The starting design was a nanobody directed at a phage tail protein from Paracoccaceae, resting mainly against the target's helices. Every structure here was a computed model, and every binding outcome a prediction drawn from such models.

Target sequence: MKFVLVQSPTVWWPVTVRVPDDATPGKMSEQKLKVQFVIRDRDQTLDRQEEYAALETERERLAFEEDDMVSIIRGWDGVVDGNGNPVPFSEEMLRAAWKKAWFRLGVNLALQEILLGKEAQTGN

Starting nanobody: DVQLVESGGGLVQPGGSLRLSCAYSGSVSNIYAVDWYRQAPGKERELVAGISRLILYGADSTNYADSVKGRFTISRDSAKNTVYLQMNSLKPEDTAVYYCNAIYDEDGSIYDYWGQGTQVTVSS

Computed backbone of the complex, before any changes:
């Protein structure tokens, strides 16, 4: 297969969210989903790093990170509510999920896998 | 193999300060996240603070449990492969064994390891 040059390529990637196990104190439980990411080129990446570094407060950095994730996440699969019903992807639901520290960590780990050129650690 | 060594625990009076260290050694080149947990006698292990790499911005992201926010600060010294937890304004409720948990990449696989813990005692 040849390399396909596109301006803003996307990839579906597995994301594993690790949360404390309700039934077993001290153990972690894995929750799995897939997320569609926009992949930035080097210049786009450097621009965002420079913008982030120029922010003066932690509140600005947290808001910047949330908005930036909204700009690069284009879909998800395997998200359910407390009753087990699917939660369709939307900006509103993504911002709600982003409030959870475990979700943020899972997404950041997935992005590191993508950007370092590694195979996914777990399949969905 | 990766080894985690916690240090810096001890006995301190209420209102005092301690700095915990989590040093990681071995052949690990990429630590994605380091979390501090604590477990008091008869209680479940709980997340205290975490630090993760924001690869998109070349920076670190921190998070804190509500009970320690504003009193504890987590930081990383990548040159020393060490994560610190600065604990200020300590309260008797902070008495616990503190554990670090590191999430890292080795040869394309994501692993996590736990330290053996360090005791923090806040007592008048």
């Amino acid at each position: 297969m040849k390399f396909v040059l596109v301006q803003s390529p996307t990839v579906w990637w597995p994301v594993t969210v690790r949360v404390p196990d309700d039934a077993t104190p001290g153990k972690m439980s894995e929750q799995k989903l897939k997320v569609q990411f926009v992949i930035r080129d080097r210049d786009q990446t450097l621009d965002r790093q420079e913008e982030y570094a120029a922010l003066e407060t932690e509140r600005e950095r947290l808001a910047f990170e949330e908005d930036d994730m909204v700009s690069i996440i284009r879909g998800w699969d395997g998200v359910v509510d407390g009753n087990g019903n699917p939660v369709p992807f939307s900006e509103e639901m993504l911002r709600a999920a982003w409030k959870k520290a475990w979700f943020r960590l899972g997404v950041n780990l997935a992005l590191q896998e993508i950007l370092l050129g590694k195979e996914a650690q777990t399949g969905n | 193999d990766v080894q985690l060594v916690e240090s810096g625990g001890g006995l301190v009076q209420p209102g005092g300060s301690l700095r915990l260290s989590c040093a990681y050694s071995g052949s690990v080149s990429n630590i994605y996240a380091v979390d501090w947990y604590r477990q008091a006698p008869g209680k479940e292990r709980e997340l205290v603070a975490g630090i993760s790499r924001l690869i998109l911005y070349g920076a670190d992201s921190t998070n804190y449990a509500d009970s320690v926010k504003g009193r504890f600060t987590i930081s990383r010294d990548s040159a020393k492969n060490t994560v610190y937890l600065q604990m200020n304004s300590l309260k008797p409720e902070d008495t616990a064994v503190y554990y670090c948990n590191a999430i890292y990449d080795e040869d394309g696989s994501i692993y996590d390891y736990w330290g053996q813990g360090t005791q923090v005692t806040v007592s008048s």

Residues are numbered sequentially along each chain, not by an antibody scheme. In the binder's CDR2, I55 lay against target L111, Q112, L115 and L116, while Y57 sat among target R48, Y52, F64 and D68. From CDR1, Y32 met target L109 and Q112. In CDR3, D105 and D112 formed salt bridges with target K118 and R18, respectively. This design was the first reference, meaning the best design so far, from which each variant was made and against which it was judged.

The first variant, L54F+Y57F in CDR2, was expected to be a weaker binder. Binder L54 had leaned on target Y52 and E65, and Y57 had hydrogen-bonded to target D68. Phenylalanine lacks the hydroxyl for such a bond, a plausible cost, but the variant could not be placed reliably and neither substitution was tested alone.

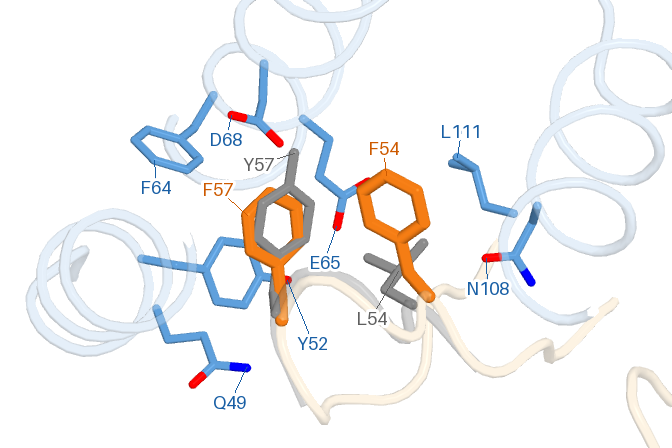
L54F+Y57F near target Y52, F64, E65 and D68, with old side chains in gray, new ones in orange and target residues in blue. In every panel, a dashed line is a polar contact in that particular model; the discussion ignores those that don't recur across predictions.

I55Q+G108S, spanning CDR2 and CDR3, was also predicted to bind more weakly. Binder I55 had occupied a leucine-rich patch, and the G108 backbone had bonded to target Q121. A polar glutamine may suit those leucines poorly, although the modeled arrangement was too uncertain to confirm this.

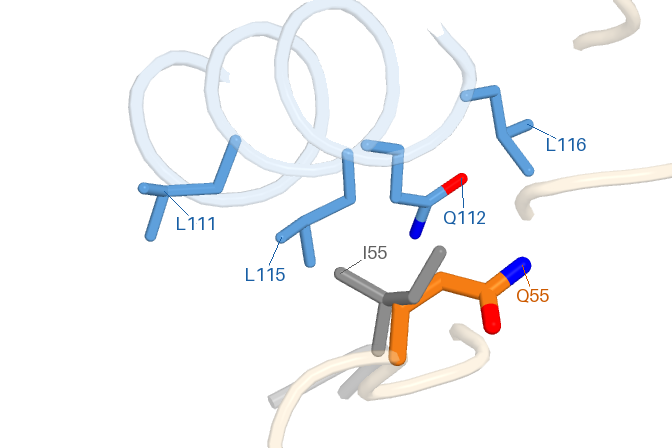
I55Q beside target L111, Q112, L115 and L116.

With D105G in CDR3, the nanobody was expected to be a far stronger binder, and it became the reference. The salt bridge to target K118 disappeared, and the glycine only grazed target L109 and E113. However, the binder shifted: its N30 gained a backbone hydrogen bond to target Q112 and its Y32 reached target L105 and N108, while its Y57 left target R48. Removing the aspartate probably let the loops settle into a better overall fit.

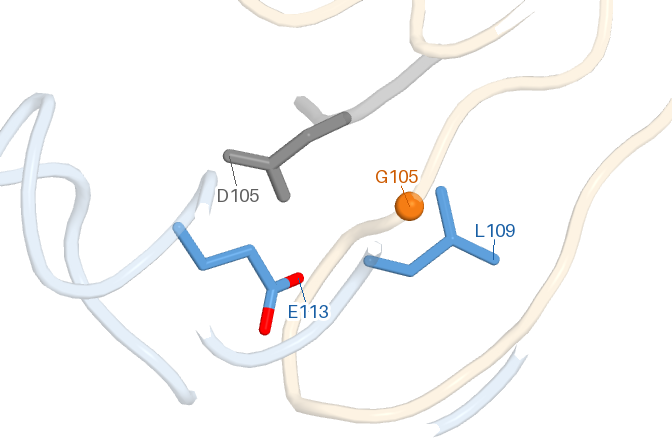
D105G near target L109 and E113, with the old binder laid onto the new pose.

Y32L in CDR1 gave a weaker predicted binder. The tyrosine had spanned target L105, N108 and L109, whereas leucine held only L109. Backbone bonds from binder N30 to target Q112 and from binder D107 to target E113 also went, despite a new one from binder L56 to target Q49. The broad ring seemed better suited to covering this helix.

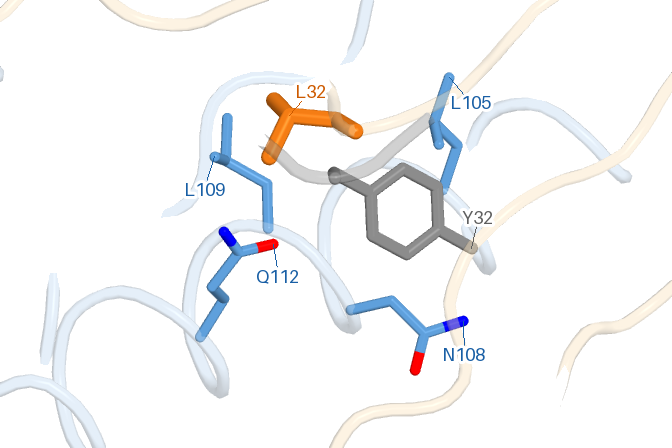
Y32L against target L105, N108, L109 and Q112.

The CDR2 substitution I55Y was expected to make a far weaker binder. Isoleucine had nestled among target L111, Q112, L115 and L116, and with tyrosine no dependable binding arrangement emerged. This patch may have had no room for a long aromatic side chain with a polar tip.

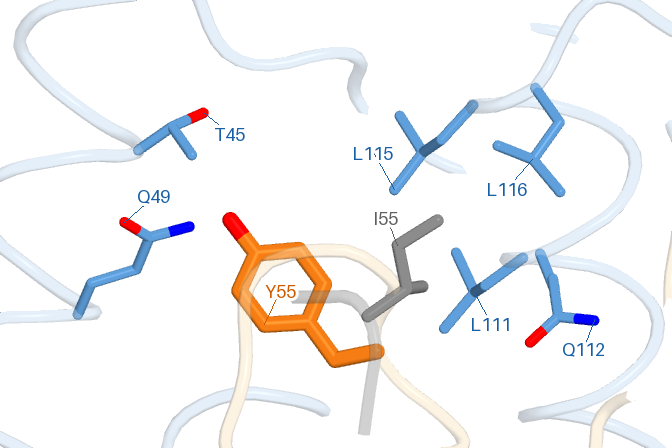
I55Y near target L111, Q112, L115 and L116, with the variant laid onto the earlier design's pose.

S109L in CDR3 left predicted binding about the same and was not kept. Both serine and leucine merely brushed target T16 and K32, so the added hydrophobic surface apparently found little to bury itself against.

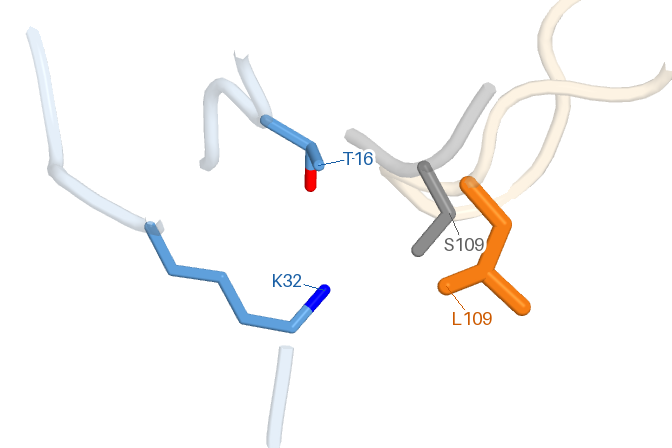
S109L beside target T16 and K32.

For Y32F+E106L, in CDR1 and CDR3, the expectation was a weaker binder. Phenylalanine preserved the ring's contacts with target L105, N108 and L109. Binder position 106 lost its backbone bond to target E113, and the neighboring D107 switched its own from target E113 to Q121. That suggested a disturbed CDR3, though the missing tyrosine hydroxyl could also have mattered.

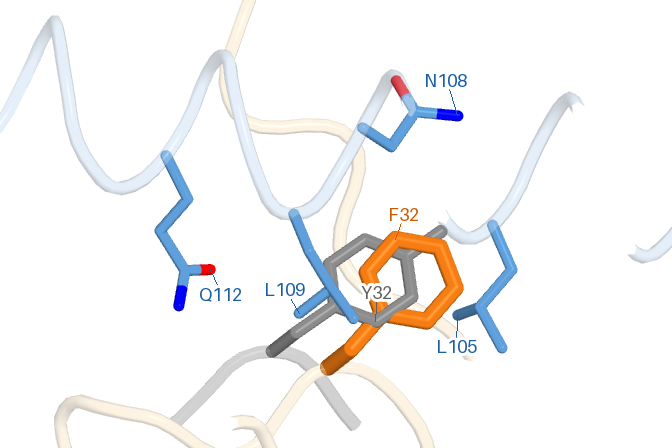
Y32F against target L105, N108, L109 and Q112.

G108L+Y113Q, both in CDR3, was predicted to be a far weaker binder. Binder G108 had made backbone hydrogen bonds to target T16 and E113, but leucine gave these up and only skimmed target K118, E119 and Q121. Binder N30, D107 and I110 lost contacts too. Binder position 113 had no steady target contact in either form, so displacement of the loop by leucine was the simpler explanation, without excluding an indirect effect of Y113Q.

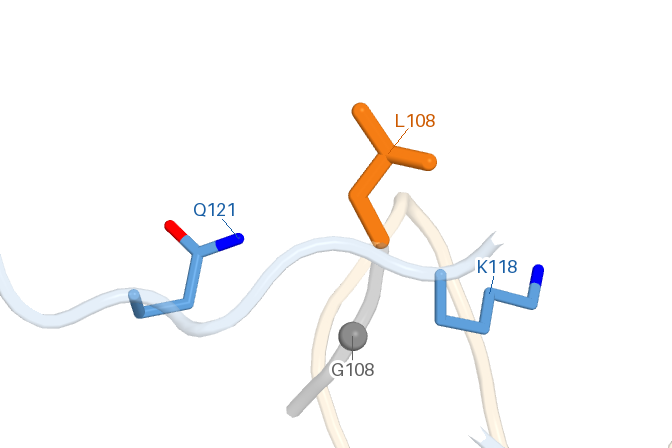
G108L near target K118 and Q121, with the old binder laid onto the new pose.

Pairing CDR1 and CDR2 substitutions in S29R+Y57W made no appreciable difference to expected binding, and the reference stood. The arginine made only glancing contacts, as serine had. Tryptophan kept the contacts with target Y52, F64, E65 and D68, including the hydrogen bond to D68, and added M69. Meanwhile, binder L54 and L56 slipped from target Y52 and L115, respectively, so gains and losses may have canceled.

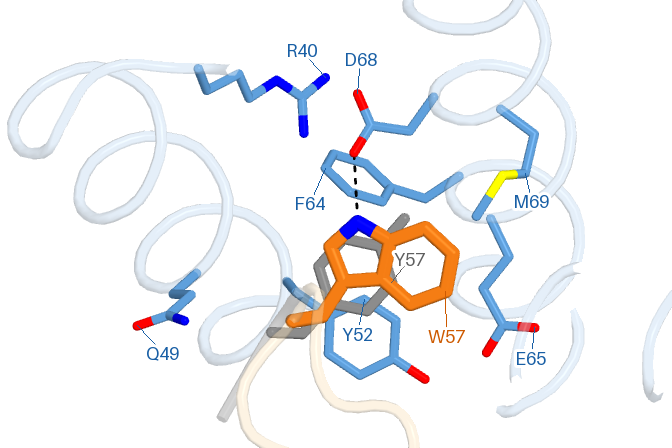
Y57W among target Y52, F64, E65, D68 and M69.

S27D+G108N, in CDR1 and CDR3, was expected to be a comparable binder and was not carried forward. Binder position 27 had no lasting target contact before or after. The new asparagine lay against target P14 and kept the backbone bond to T16, trading the one to E113 for one to K32. Binder Y32 gained a hydrogen bond to target N108, while binder D107 lost its bond to target E113, apparently an even exchange.

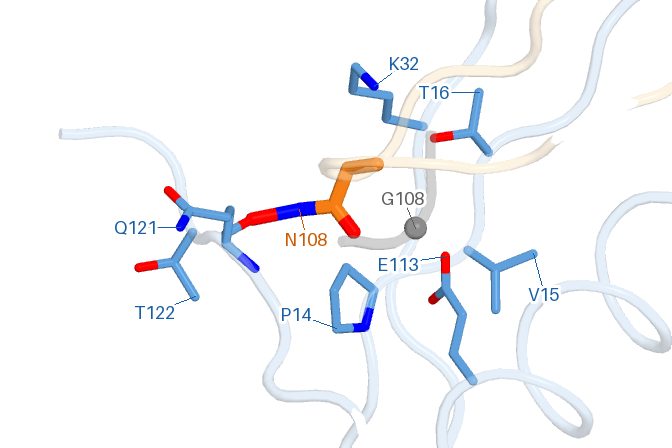
G108N near target P14, T16, K32 and E113.

L56R+G108H, in CDR2 and CDR3, was expected to be a stronger binder and became the reference. Binder L56 had touched target L111 and L115. Arginine, with its long stem and charged tip, lay along target M69 and L111, formed a salt bridge with E65 and hydrogen-bonded to N108. Histidine retained glycine's backbone bonds to target T16 and E113, while resting on W13 and P14 and adding a hydrogen bond to E113. Binder Y32 also bonded to target N108, and binder I103 met target L105. Either substitution, or both, could have supplied the gain.

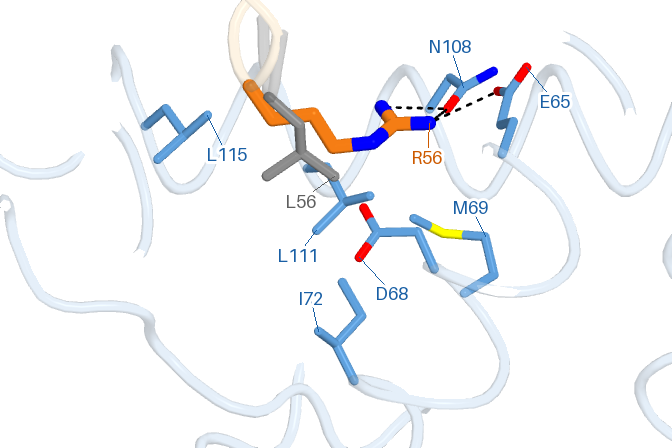
L56R among target E65, M69, N108, L111 and L115.

Adding G58N+Y104L, in CDR2 and CDR3, produced a stronger predicted binder, which took over as the reference. Asparagine settled against target Q49, which glycine had hardly reached. Leucine lightly touched target L109, where tyrosine had made no steady contact, and binder I103 lost its contact with target L105. These modest changes did not clearly explain the gain or assign it to either substitution.

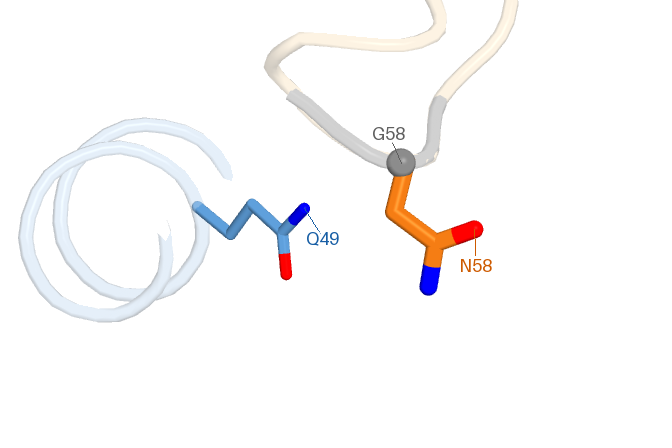
G58N beside target Q49.

R56V+I110L, in CDR2 and CDR3, was expected to be a far weaker binder. Valine kept target L111 and made a backbone bond to Q49, but lost arginine's links to E65, M69 and N108. Leucine held target R18 and L109, leaving T16 and gaining a backbone bond to E30. Binder N30 and Y32 also lost their hydrogen bonds. Losing arginine's reach and charge was a likely cause, though I110L may have contributed.

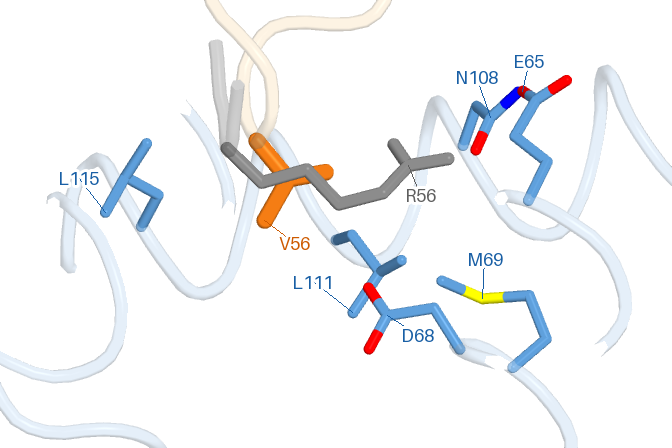
R56V near target E65, M69, N108 and L111.

With L54I+R56K in CDR2, the prediction was a weaker binder. Binder position 54 made only faint contacts either way. Lysine kept the positive charge, yet merely hovered near target E65, M69 and L111, with no steady salt bridge or hydrogen bond. Charge alone seemed insufficient, perhaps because arginine's flat guanidinium group bridges separate partners more readily than lysine's amine.

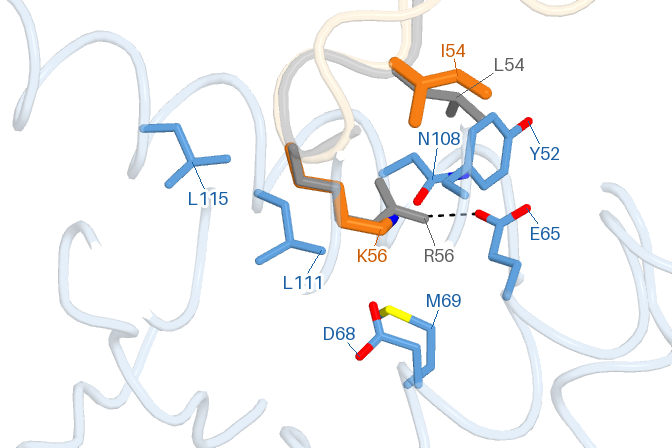
L54I+R56K near target Y52, E65, M69, N108 and L111.

Y32L+H108Y, in CDR1 and CDR3, was expected to yield a far weaker binder. Leucine again held only target L109, and binder N30 lost its bond to target Q112. The new tyrosine still touched target W13 but turned toward K118 and the E119 backbone, abandoning P14, T16 and E113. Y32L alone had been unfavorable in an earlier reference, and losing the CDR3 anchor probably compounded it.

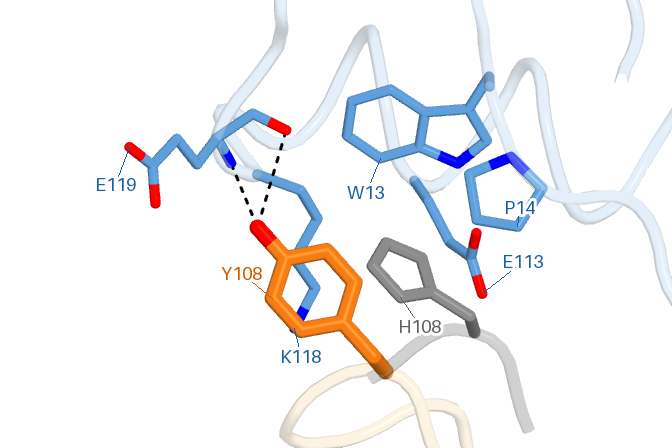
H108Y near target W13, P14, E113, K118 and E119.

The best design overall carried L56R+G58N+Y104L+D105G+G108H. It was expected to be a far stronger binder than the starting nanobody, and its interface was modeled with confidence.

Final nanobody: DVQLVESGGGLVQPGGSLRLSCAYSGSVSNIYAVDWYRQAPGKERELVAGISRLIRYNADSTNYADSVKGRFTISRDSAKNTVYLQMNSLKPEDTAVYYCNAILGEDHSIYDYWGQGTQVTVSS

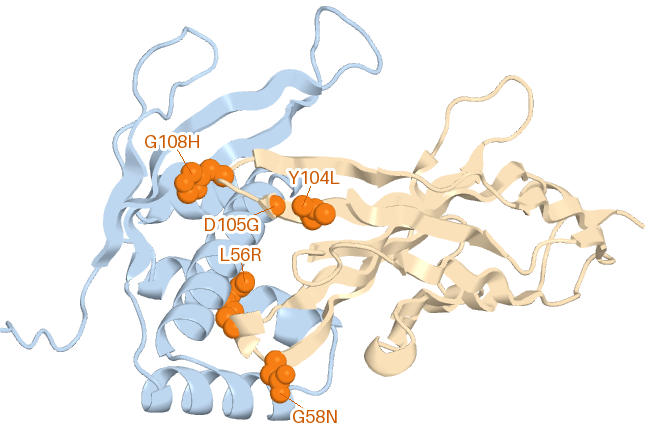
The whole final complex, with the target in pale blue, the binder in pale orange and side chains that differ from the start as orange spheres.

The predictions favored a binder that covered the target's helices with CDR1 and CDR2 and tied CDR3 to the adjacent strand. On the helices, that meant tyrosine at binder position 32 across target L105, N108, L109 and Q112, and a compact, hydrophobic isoleucine at 55 against target L115 and L116. Binder position 56 suited arginine, linking target E65 and N108. Position 57 suited an aromatic hydrogen-bond donor facing target D68, either tyrosine or, apparently, tryptophan.

In CDR3, the clearest single gain came from glycine at 105. Histidine at 108 fitted against target W13 and P14 while preserving backbone bonds to T16 and E113, and binder I110 and D112 supplied packing and a salt bridge at target R18. Binder N58 and L104 were favored as a pair. The predictions argued against leucine at binder position 32, tyrosine at 55 and aspartate at 105. With less certainty, because the substitutions came in pairs, they also disfavored glutamine at 55, valine or lysine at 56, phenylalanine at 57, and residues at 108 that drew the loop away from target T16.